# Side-chain replacements in a nanobody designed against a ModE family regulator

The starting design was a 119-residue nanobody (VHH), modelled with all three CDR loops against a largely helical surface of a ModE family transcriptional regulator from Bacteroidota. All structures and binding outcomes described here were computed, not measured.

Target sequence, possibly one domain of the protein: MKNQMRDILTNGQFRVNGSLWLEGNGTRFFGPGPVELLQRIEETGSINQAAKKMGMSYKKAWEIVNRLNEIVGSPLVVTATGGEKGGGSSISDDAKQLIEWYLSLRERFRKFMEEESLKLTV

Starting nanobody: QVQLQESGGGLVQPGGSLRLSCAASGFYLFFSRMSWVRQAPGEGREWVSSIEALEGEIYYADSVKGRFTIARDNVKNTLYLLMDSLKSDDTAVYYCARSGLMSPTPDSWGQGTQVTVSS

Predicted starting complex, target first:
């Protein structure tokens, strides 16, 4: 086939796509998953309920939170100890700022991908 | 745990330059607001410059704007203050200070480094 561009066009629209995360010490620590976990902790008031909604174990959710706390240098999840029915979790102001910053970065990344994808249609 | 160590101070003539360093350990500069604060003999502490966490918006006190430059090296985990056009009024002990992402006040301080500007 000598018309390679036509074959590409007939196979569908091409798009630039990607995923954005932060790495520390060569390991992914912050991105869509940890952001969703923090948001669901704030929504539900419970690390356990947030983990269930994401299909992850409670142990894994705590590992994510602990790693984030160590890297950021401050607690991202605040828990109230309650012996009977009163314990609950929320996210700290530091966590809210970090989420907001990540979402802003993600939006800039999305716009870049959109702009590059438009170049593939012309 | 959190440690801040300043260096690079010394005696300098008016109009001279110095570069201060602050080596940080036990935390990452990227996730902290970092500040330089100075204290002249017999005076209270005076804020000099800050760099915010994350994308690092920079602020200067009016008394040093245009003469001092704050810089952050996230790889070396070291904060710098480049001081140009030094005046006798800049004579002070210079401290490096750390604050959390959203904290309005520092929670950790270095030992300080002496800067003396004299003719």
């Amino acid at each position: 086939m000598k018309n390679q561009m036509r074959d590409i066009l007939t196979n569908g629209q091409f798009r630039v796509n990607g995923s954005l995360w932060l790495e520390g010490n060569g390991t992914r620590f912050f991105g869509p998953g940890p952001v969703e976990l923090l948001q669901r902790i704030e929504e539900t008031g419970s690390i356990n309920q947030a983990a269930k909604k994401m299909g992850m174990s409670y142990k894994k959710a705590w590992e994510i939170v602990n790693r984030l706390n160590e890297i950021v240098g401050s607690p991202l999840v605040v828990t109230a100890t309650g012996g009977e029915k009163g314990g609950g979790s929320s996210i700290s102001d530091d966590a809210k700022q970090l989420i907001e910053w990540y979402l802003s970065l993600r939006e800039r990344f999305r716009k870049f991908m959109e702009e590059e994808s438009l170049k593939l249609t012309v | 745990q959190v440690q801040l160590q300043e260096s690079g101070g010394g005696l300098v003539q008016p109009g001279g330059s110095l570069r201060l360093s602050c080596a940080a350990s036990g935390f990452y500069l990227f996730f902290s607001r970092m500040s330089w604060v100075r204290q002249a003999p017999g005076e209270g502490r005076e804020w000099v410059s800050s760099i915010e966490a994350l994308e690092g918006e920079i602020y200067y006190a009016d008394s040093v704007k245009g003469r001092f430059t704050i810089a952050r090296d996230n790889v070396k985990n070291t904060l710098y203050l480049l001081m140009d056009s030094l005046k006798s009024d800049d004579t002070a002990v210079y401290y490096c200070a750390r604050s959390g992402l959203m904290s309005p006040t520092p929670d950790s301080w270095g030992q300080g480094t002496q800067v003396t500007v004299s003719s």

Residues are numbered sequentially along each chain, not by an antibody scheme. In CDR1, Y28 touched target N25 and I71, F30 lay against target W101, and F31 met target F29, I71 and V72. In CDR2, L54 and E55 also contacted W101, and E55 formed a salt bridge with target R108. In CDR3, R98 hydrogen-bonded to the backbone of target G73, while L101 and M102 sat around target D94. Each mutant was made from and compared with the incumbent, the best design up to that point.

## 1. Y to L at position 28

In CDR1, Y28 hydrogen-bonded to target N25 and rested against I71. With leucine there, the modelled interface improved, and this mutant became the incumbent.

L28 gave up the N25 bond but packed against both target F29 and I71, and formed a backbone-to-backbone hydrogen bond with I71. Binder F31 also reached target L98, and binder R98 gained contacts with V72 and G73. The smaller aliphatic side chain probably let the loop settle more closely onto this hydrophobic patch.

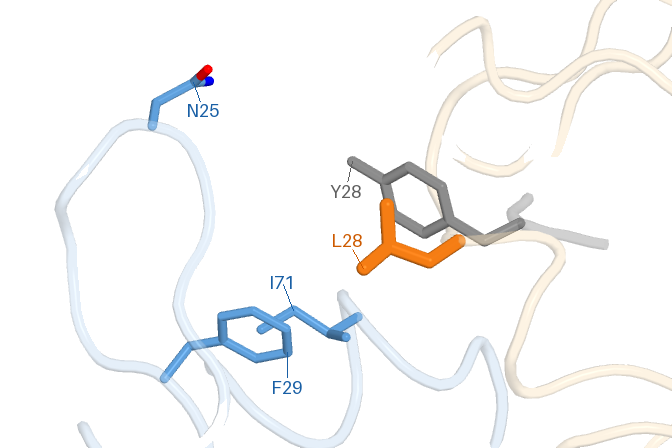
Y (gray) to L (orange) at position 28, with target N25, F29 and I71 in blue. Only one of the repeated predictions is pictured each time, with dashes for its possible hydrogen bonds; the text goes by what most predictions agree on, which may be fewer bonds.

## 2. L to T at position 28

Threonine replaced the new L28, which touched target F29 and I71. Predicted affinity fell sharply, and leucine was kept. The mutant could not be placed reliably on the target. Being shorter and partly polar, threonine may have covered the hydrophobic patch poorly.

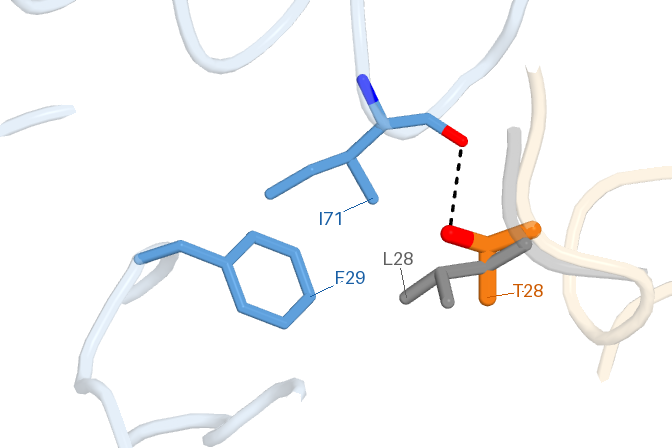
L to T at position 28, beside target F29 and I71.

## 3. F to V at position 31

The ring of binder F31 sat among target F29, I71, V72 and L98. Its replacement by valine was predicted to be strongly deleterious. No dependable binding geometry emerged, plausibly because valine was too small to fill the space between these nonpolar residues.

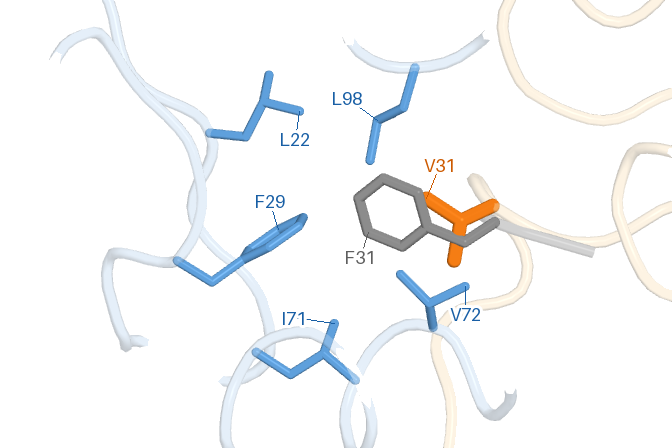
F to V at position 31, with target L22, F29, I71, V72 and L98.

## 4. R to T at position 98

In CDR3, R98 lay against target G73 and hydrogen-bonded to S74 and to the backbone of V72 and G73. Predicted binding was greatly reduced with threonine, and the nanobody's placement became uncertain. Arginine offers hydrogen-bond donors at the end of a long side chain, a reach that threonine presumably could not match.

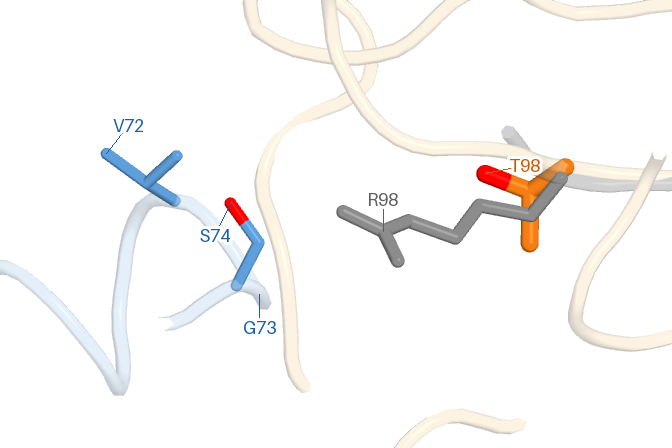
R to T at position 98, near target V72, G73 and S74.

## 5. G to H at position 100

Histidine replaced G100, a CDR3 residue that only grazed target S74 and D94. Predicted affinity rose substantially, and the mutant, carrying both L28 and H100, became the incumbent.

H100 packed against both target residues and hydrogen-bonded to D94. Binder L101 gained a backbone hydrogen bond to D94 and M102 gained packing against it, although R98 lost its bond to S74. The imidazole ring appeared to fill space that glycine had left empty, while giving the aspartate a polar partner.

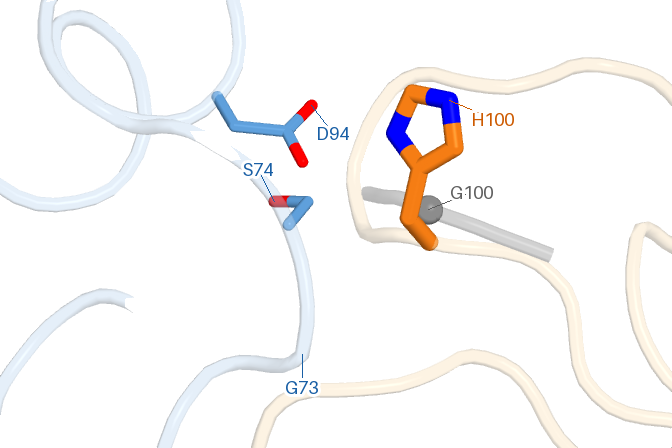
G to H at position 100, with target G73, S74 and D94.

## 6. F to I at position 30

Binder F30 leaned on target W101. When it became isoleucine, the modelled interface deteriorated, and the incumbent stood. I30 made no persistent contact with the target, suggesting that the shorter, branched side chain could not reach the indole as the phenyl ring had.

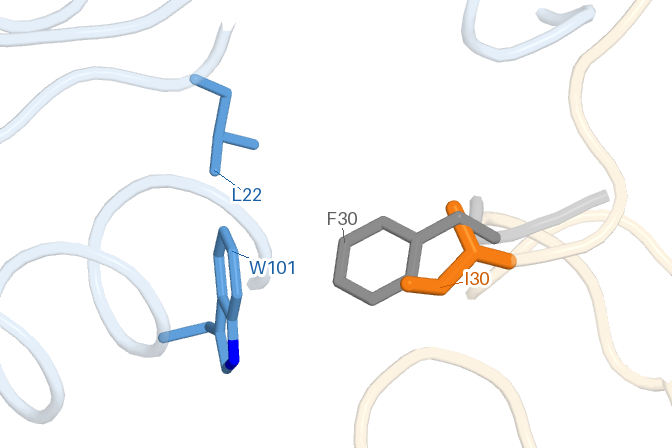
F to I at position 30, alongside target L22 and W101.

## 7. L to I at position 54

L54 in CDR2, another neighbour of target W101, was exchanged for its isomer isoleucine. Predicted affinity fell steeply. I54 still touched W101, but binder E55 lost both its hydrogen bond and its packing there, and L28 lost contact with target F29. Moving the branch nearer the backbone may have shifted the way the loops sat on the target.

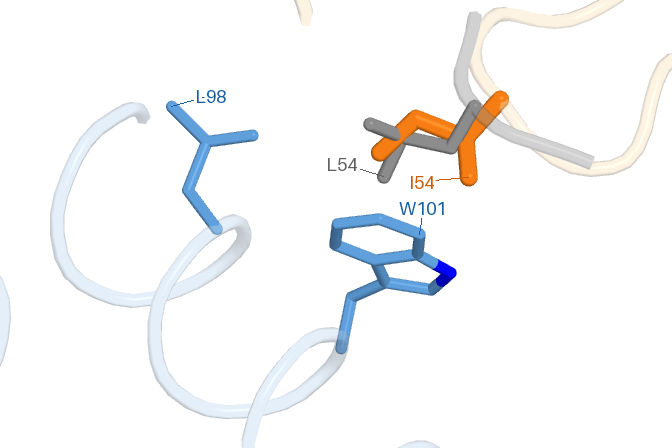
L to I at position 54, with target L98 and W101.

## 8. M to Y at position 102

In CDR3, M102 lay across target D93, D94 and Q97, with its backbone hydrogen-bonded to D94. Tyrosine was predicted to be highly deleterious. Y102 kept the backbone bond but packed only against D93. A rigid ring probably followed this helical surface less well than flexible methionine.

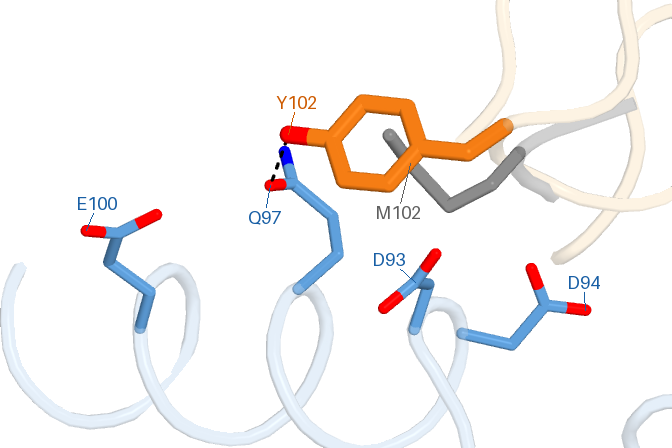
M to Y at position 102, with target D93, D94, Q97 and E100.

## 9. L to I at position 28

Isoleucine took the place of binder L28, which spanned target F29 and I71. Predicted binding was reduced. I28 retained the packing and backbone hydrogen bond with I71 but missed F29. Since the two side chains are alike in size and hydrophobicity, shape was the likely cause.

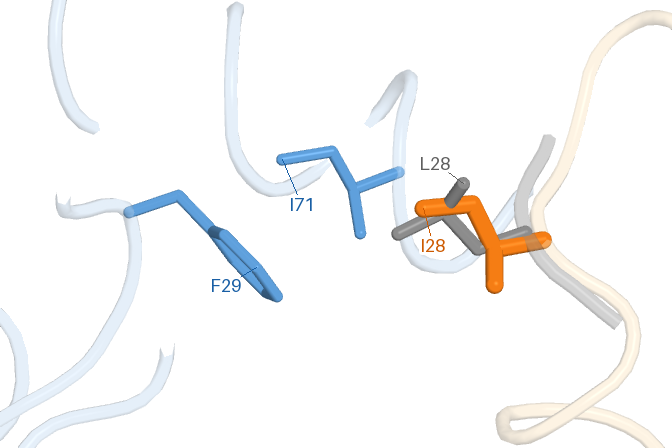
L to I at position 28, next to target F29 and I71.

## 10. L to S at position 28

The same leucine, in contact with target F29 and I71, was changed to serine. The modelled interface deteriorated markedly. S28 preserved the backbone hydrogen bond with I71 but packed against neither residue, implying that this bond could not make up for the loss of nonpolar contact.

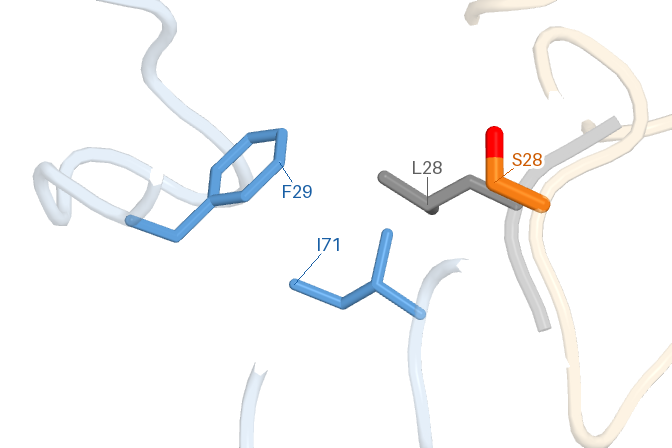
L to S at position 28, with target F29 and I71.

## 11. F to R at position 27

F27 in CDR1 made only glancing contact with target E70, I71, V72 and G73. Arginine brought a large fall in predicted affinity. R27 packed against G73, but neighbouring L28 lost its packing with target F29 and I71 and its backbone hydrogen bond. F27 may therefore have served mainly to hold CDR1 in shape.

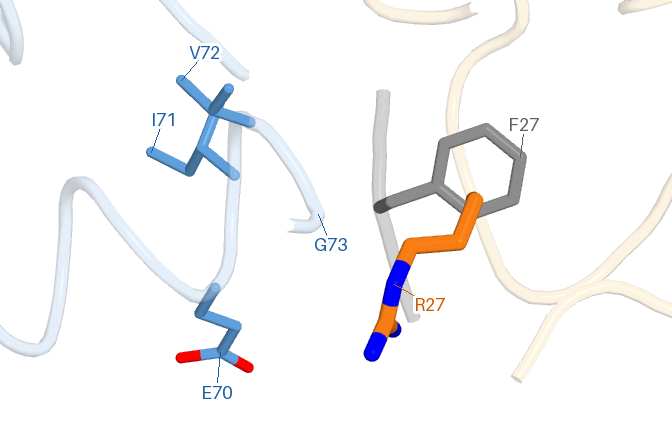
F to R at position 27, near target E70, I71, V72 and G73.

## 12. L to Q at position 101

Binder L101 nestled against target D94, Q97 and L98, and its backbone hydrogen-bonded to D94. With glutamine, predicted binding was much reduced, and no reliable bound arrangement was found. A polar amide was probably a poor substitute for leucine next to the hydrophobic L98.

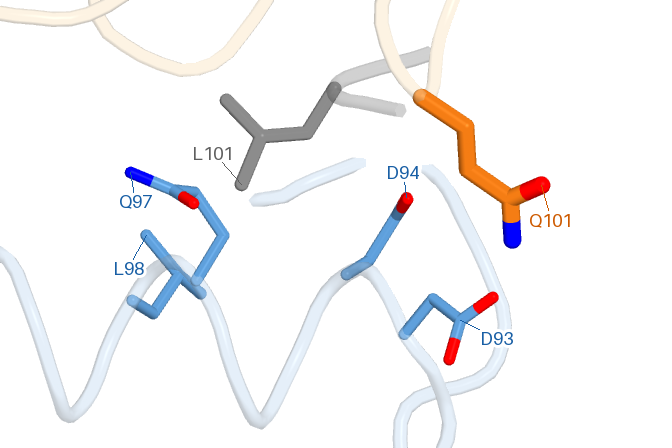
L to Q at position 101, overlaid on the incumbent's pose, with target D93, D94, Q97 and L98.

## 13. R to L at position 98

In the incumbent, R98 rested on target G73 and hydrogen-bonded to its backbone. Leucine was predicted to be severely deleterious, and it left the binding mode unresolved. Together with the threonine mutant, this suggested a need for both length and hydrogen-bond donors at this position.

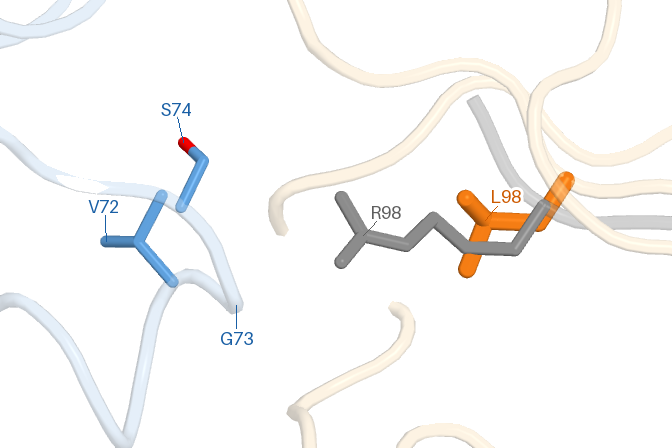
R to L at position 98, with target V72, G73 and S74.

## 14. L to R at position 101

Arginine was introduced at binder L101, which touched target D94, Q97 and L98. Predicted affinity fell far below that of the incumbent, and the complex could not be modelled with confidence. As with glutamine, the loss of a compact nonpolar side chain seemed costly, even with acidic target residues nearby to attract the new charge.

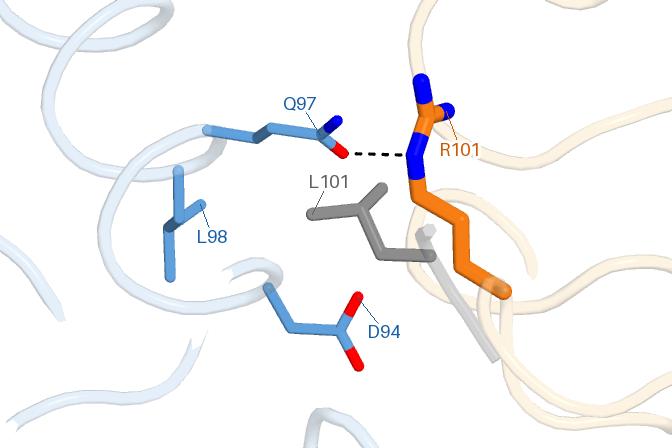
L to R at position 101, beside target D94, Q97 and L98.

## 15. E to W at position 55

In CDR2, E55 packed against and hydrogen-bonded to target W101, and paired with R108. The modelled interface deteriorated on replacement with tryptophan. W55 contacted W101 and reached target L105, but the hydrogen bond and salt bridge were gone. The added hydrophobic contact apparently did not repay those losses.

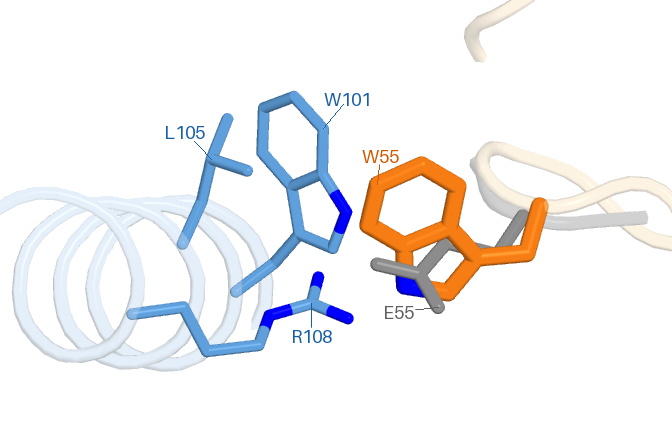
E to W at position 55, with target W101, L105 and R108.

## 16. F to Y at position 30

This replacement added a hydroxyl to binder F30, whose ring lay against target W101. Predicted binding was sharply reduced. No trustworthy pose was obtained, so contacts could not explain the result. One possibility is that the hydroxyl was crowded or buried without a partner.

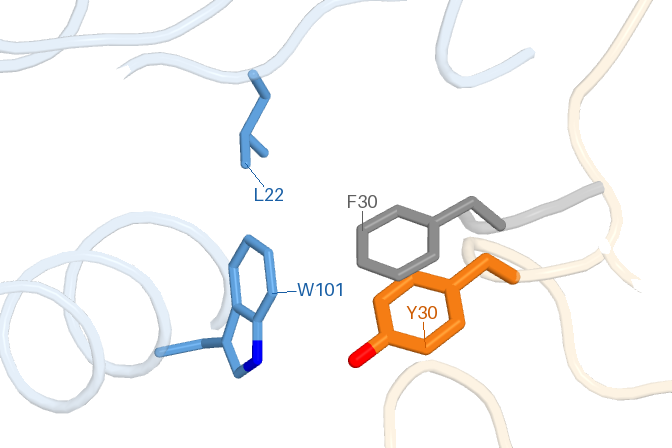
F to Y at position 30, near target L22 and W101.

## 17. F to M at position 31

Methionine replaced binder F31 in the cluster of target F29, I71, V72 and L98. A large drop in predicted affinity followed. M31 kept these contacts except for I71. Elsewhere, binder E55 lost its packing against target W101, and binder L101 lost its backbone bond to D94 and its contact with Q97. As with valine, hydrophobicity alone seemed insufficient without the bulk and flat shape of the ring.

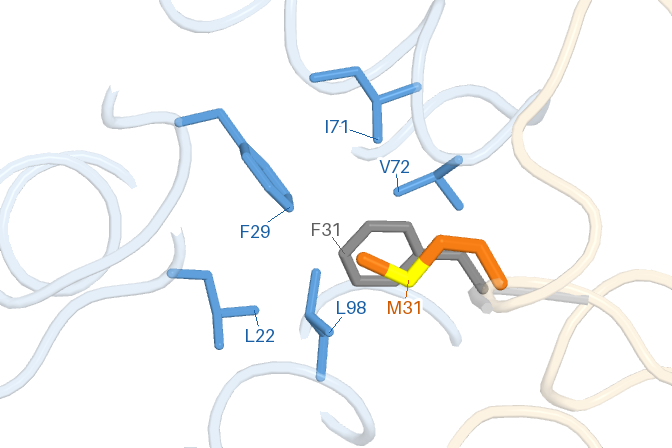
F to M at position 31, among target L22, F29, I71, V72 and L98.

## 18. L to V at position 54

Binder L54, which touched target W101, was shortened to valine. The replacement was predicted to be strongly deleterious, and the mutant had no well-defined position on the target. Valine and isoleucine both branch at the β-carbon, so their shared outcome pointed to a preference for leucine's more distant branch.

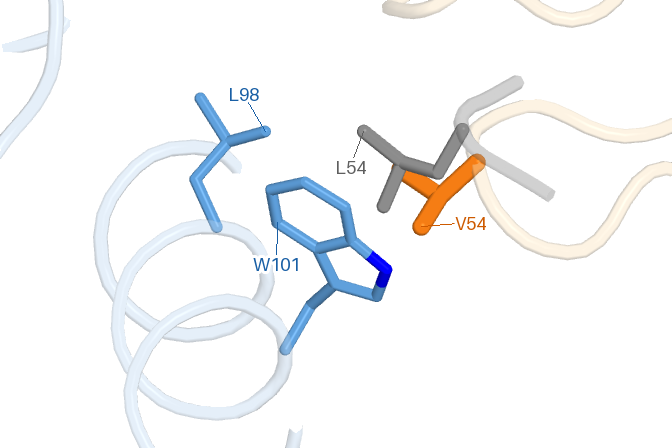
L to V at position 54, alongside target L98 and W101.

## The final design and what the target favors

The best design was mutant 5, which combined Y to L at position 28 with G to H at position 100. Its predicted binding was greatly improved over the start, although its interface was modelled with only moderate confidence.

Final nanobody: QVQLQESGGGLVQPGGSLRLSCAASGFLLFFSRMSWVRQAPGEGREWVSSIEALEGEIYYADSVKGRFTIARDNVKNTLYLLMDSLKSDDTAVYYCARSHLMSPTPDSWGQGTQVTVSS

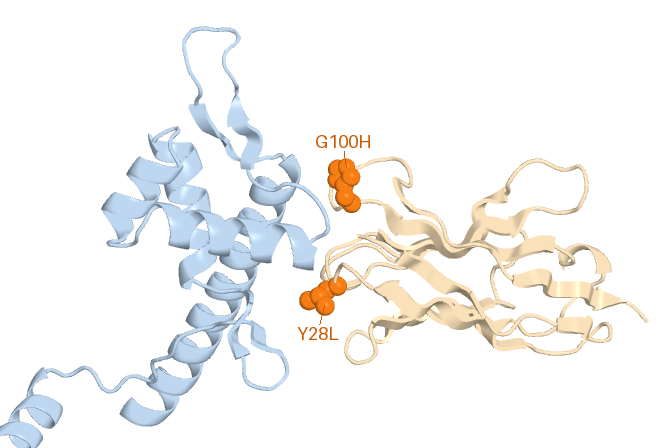
The final complex, with the target in pale blue, the nanobody in pale orange, and L28 and H100 as orange spheres.

The predictions favor a binder that engages three adjoining areas. On the hydrophobic patch of target F29, I71, V72 and L98, they favor closely fitted nonpolar side chains: leucine at binder position 28 and phenylalanine at 31, probably supported by F27. Around target W101, they favor phenylalanine at 30, leucine at 54, and a glutamate at 55 that can also pair with target R108. Along target G73, S74 and the helix bearing D94, they favor a long hydrogen-bond donor at 98 (arginine), a ring that both packs and hydrogen-bonds at 100 (histidine), nonpolar leucine at 101 and flexible methionine at 102.

They argue against small polar residues at binder position 28, polar or charged ones at 101, arginine at 27, β-branched substitutes at 28, 30, 31 and 54, tyrosine at 102, and giving up the polar bonds of E55 or R98. Even conservative replacements, such as tyrosine at 30 or methionine at 31, were disfavored, so this surface appears to ask for the matching shape as well as the matching chemistry.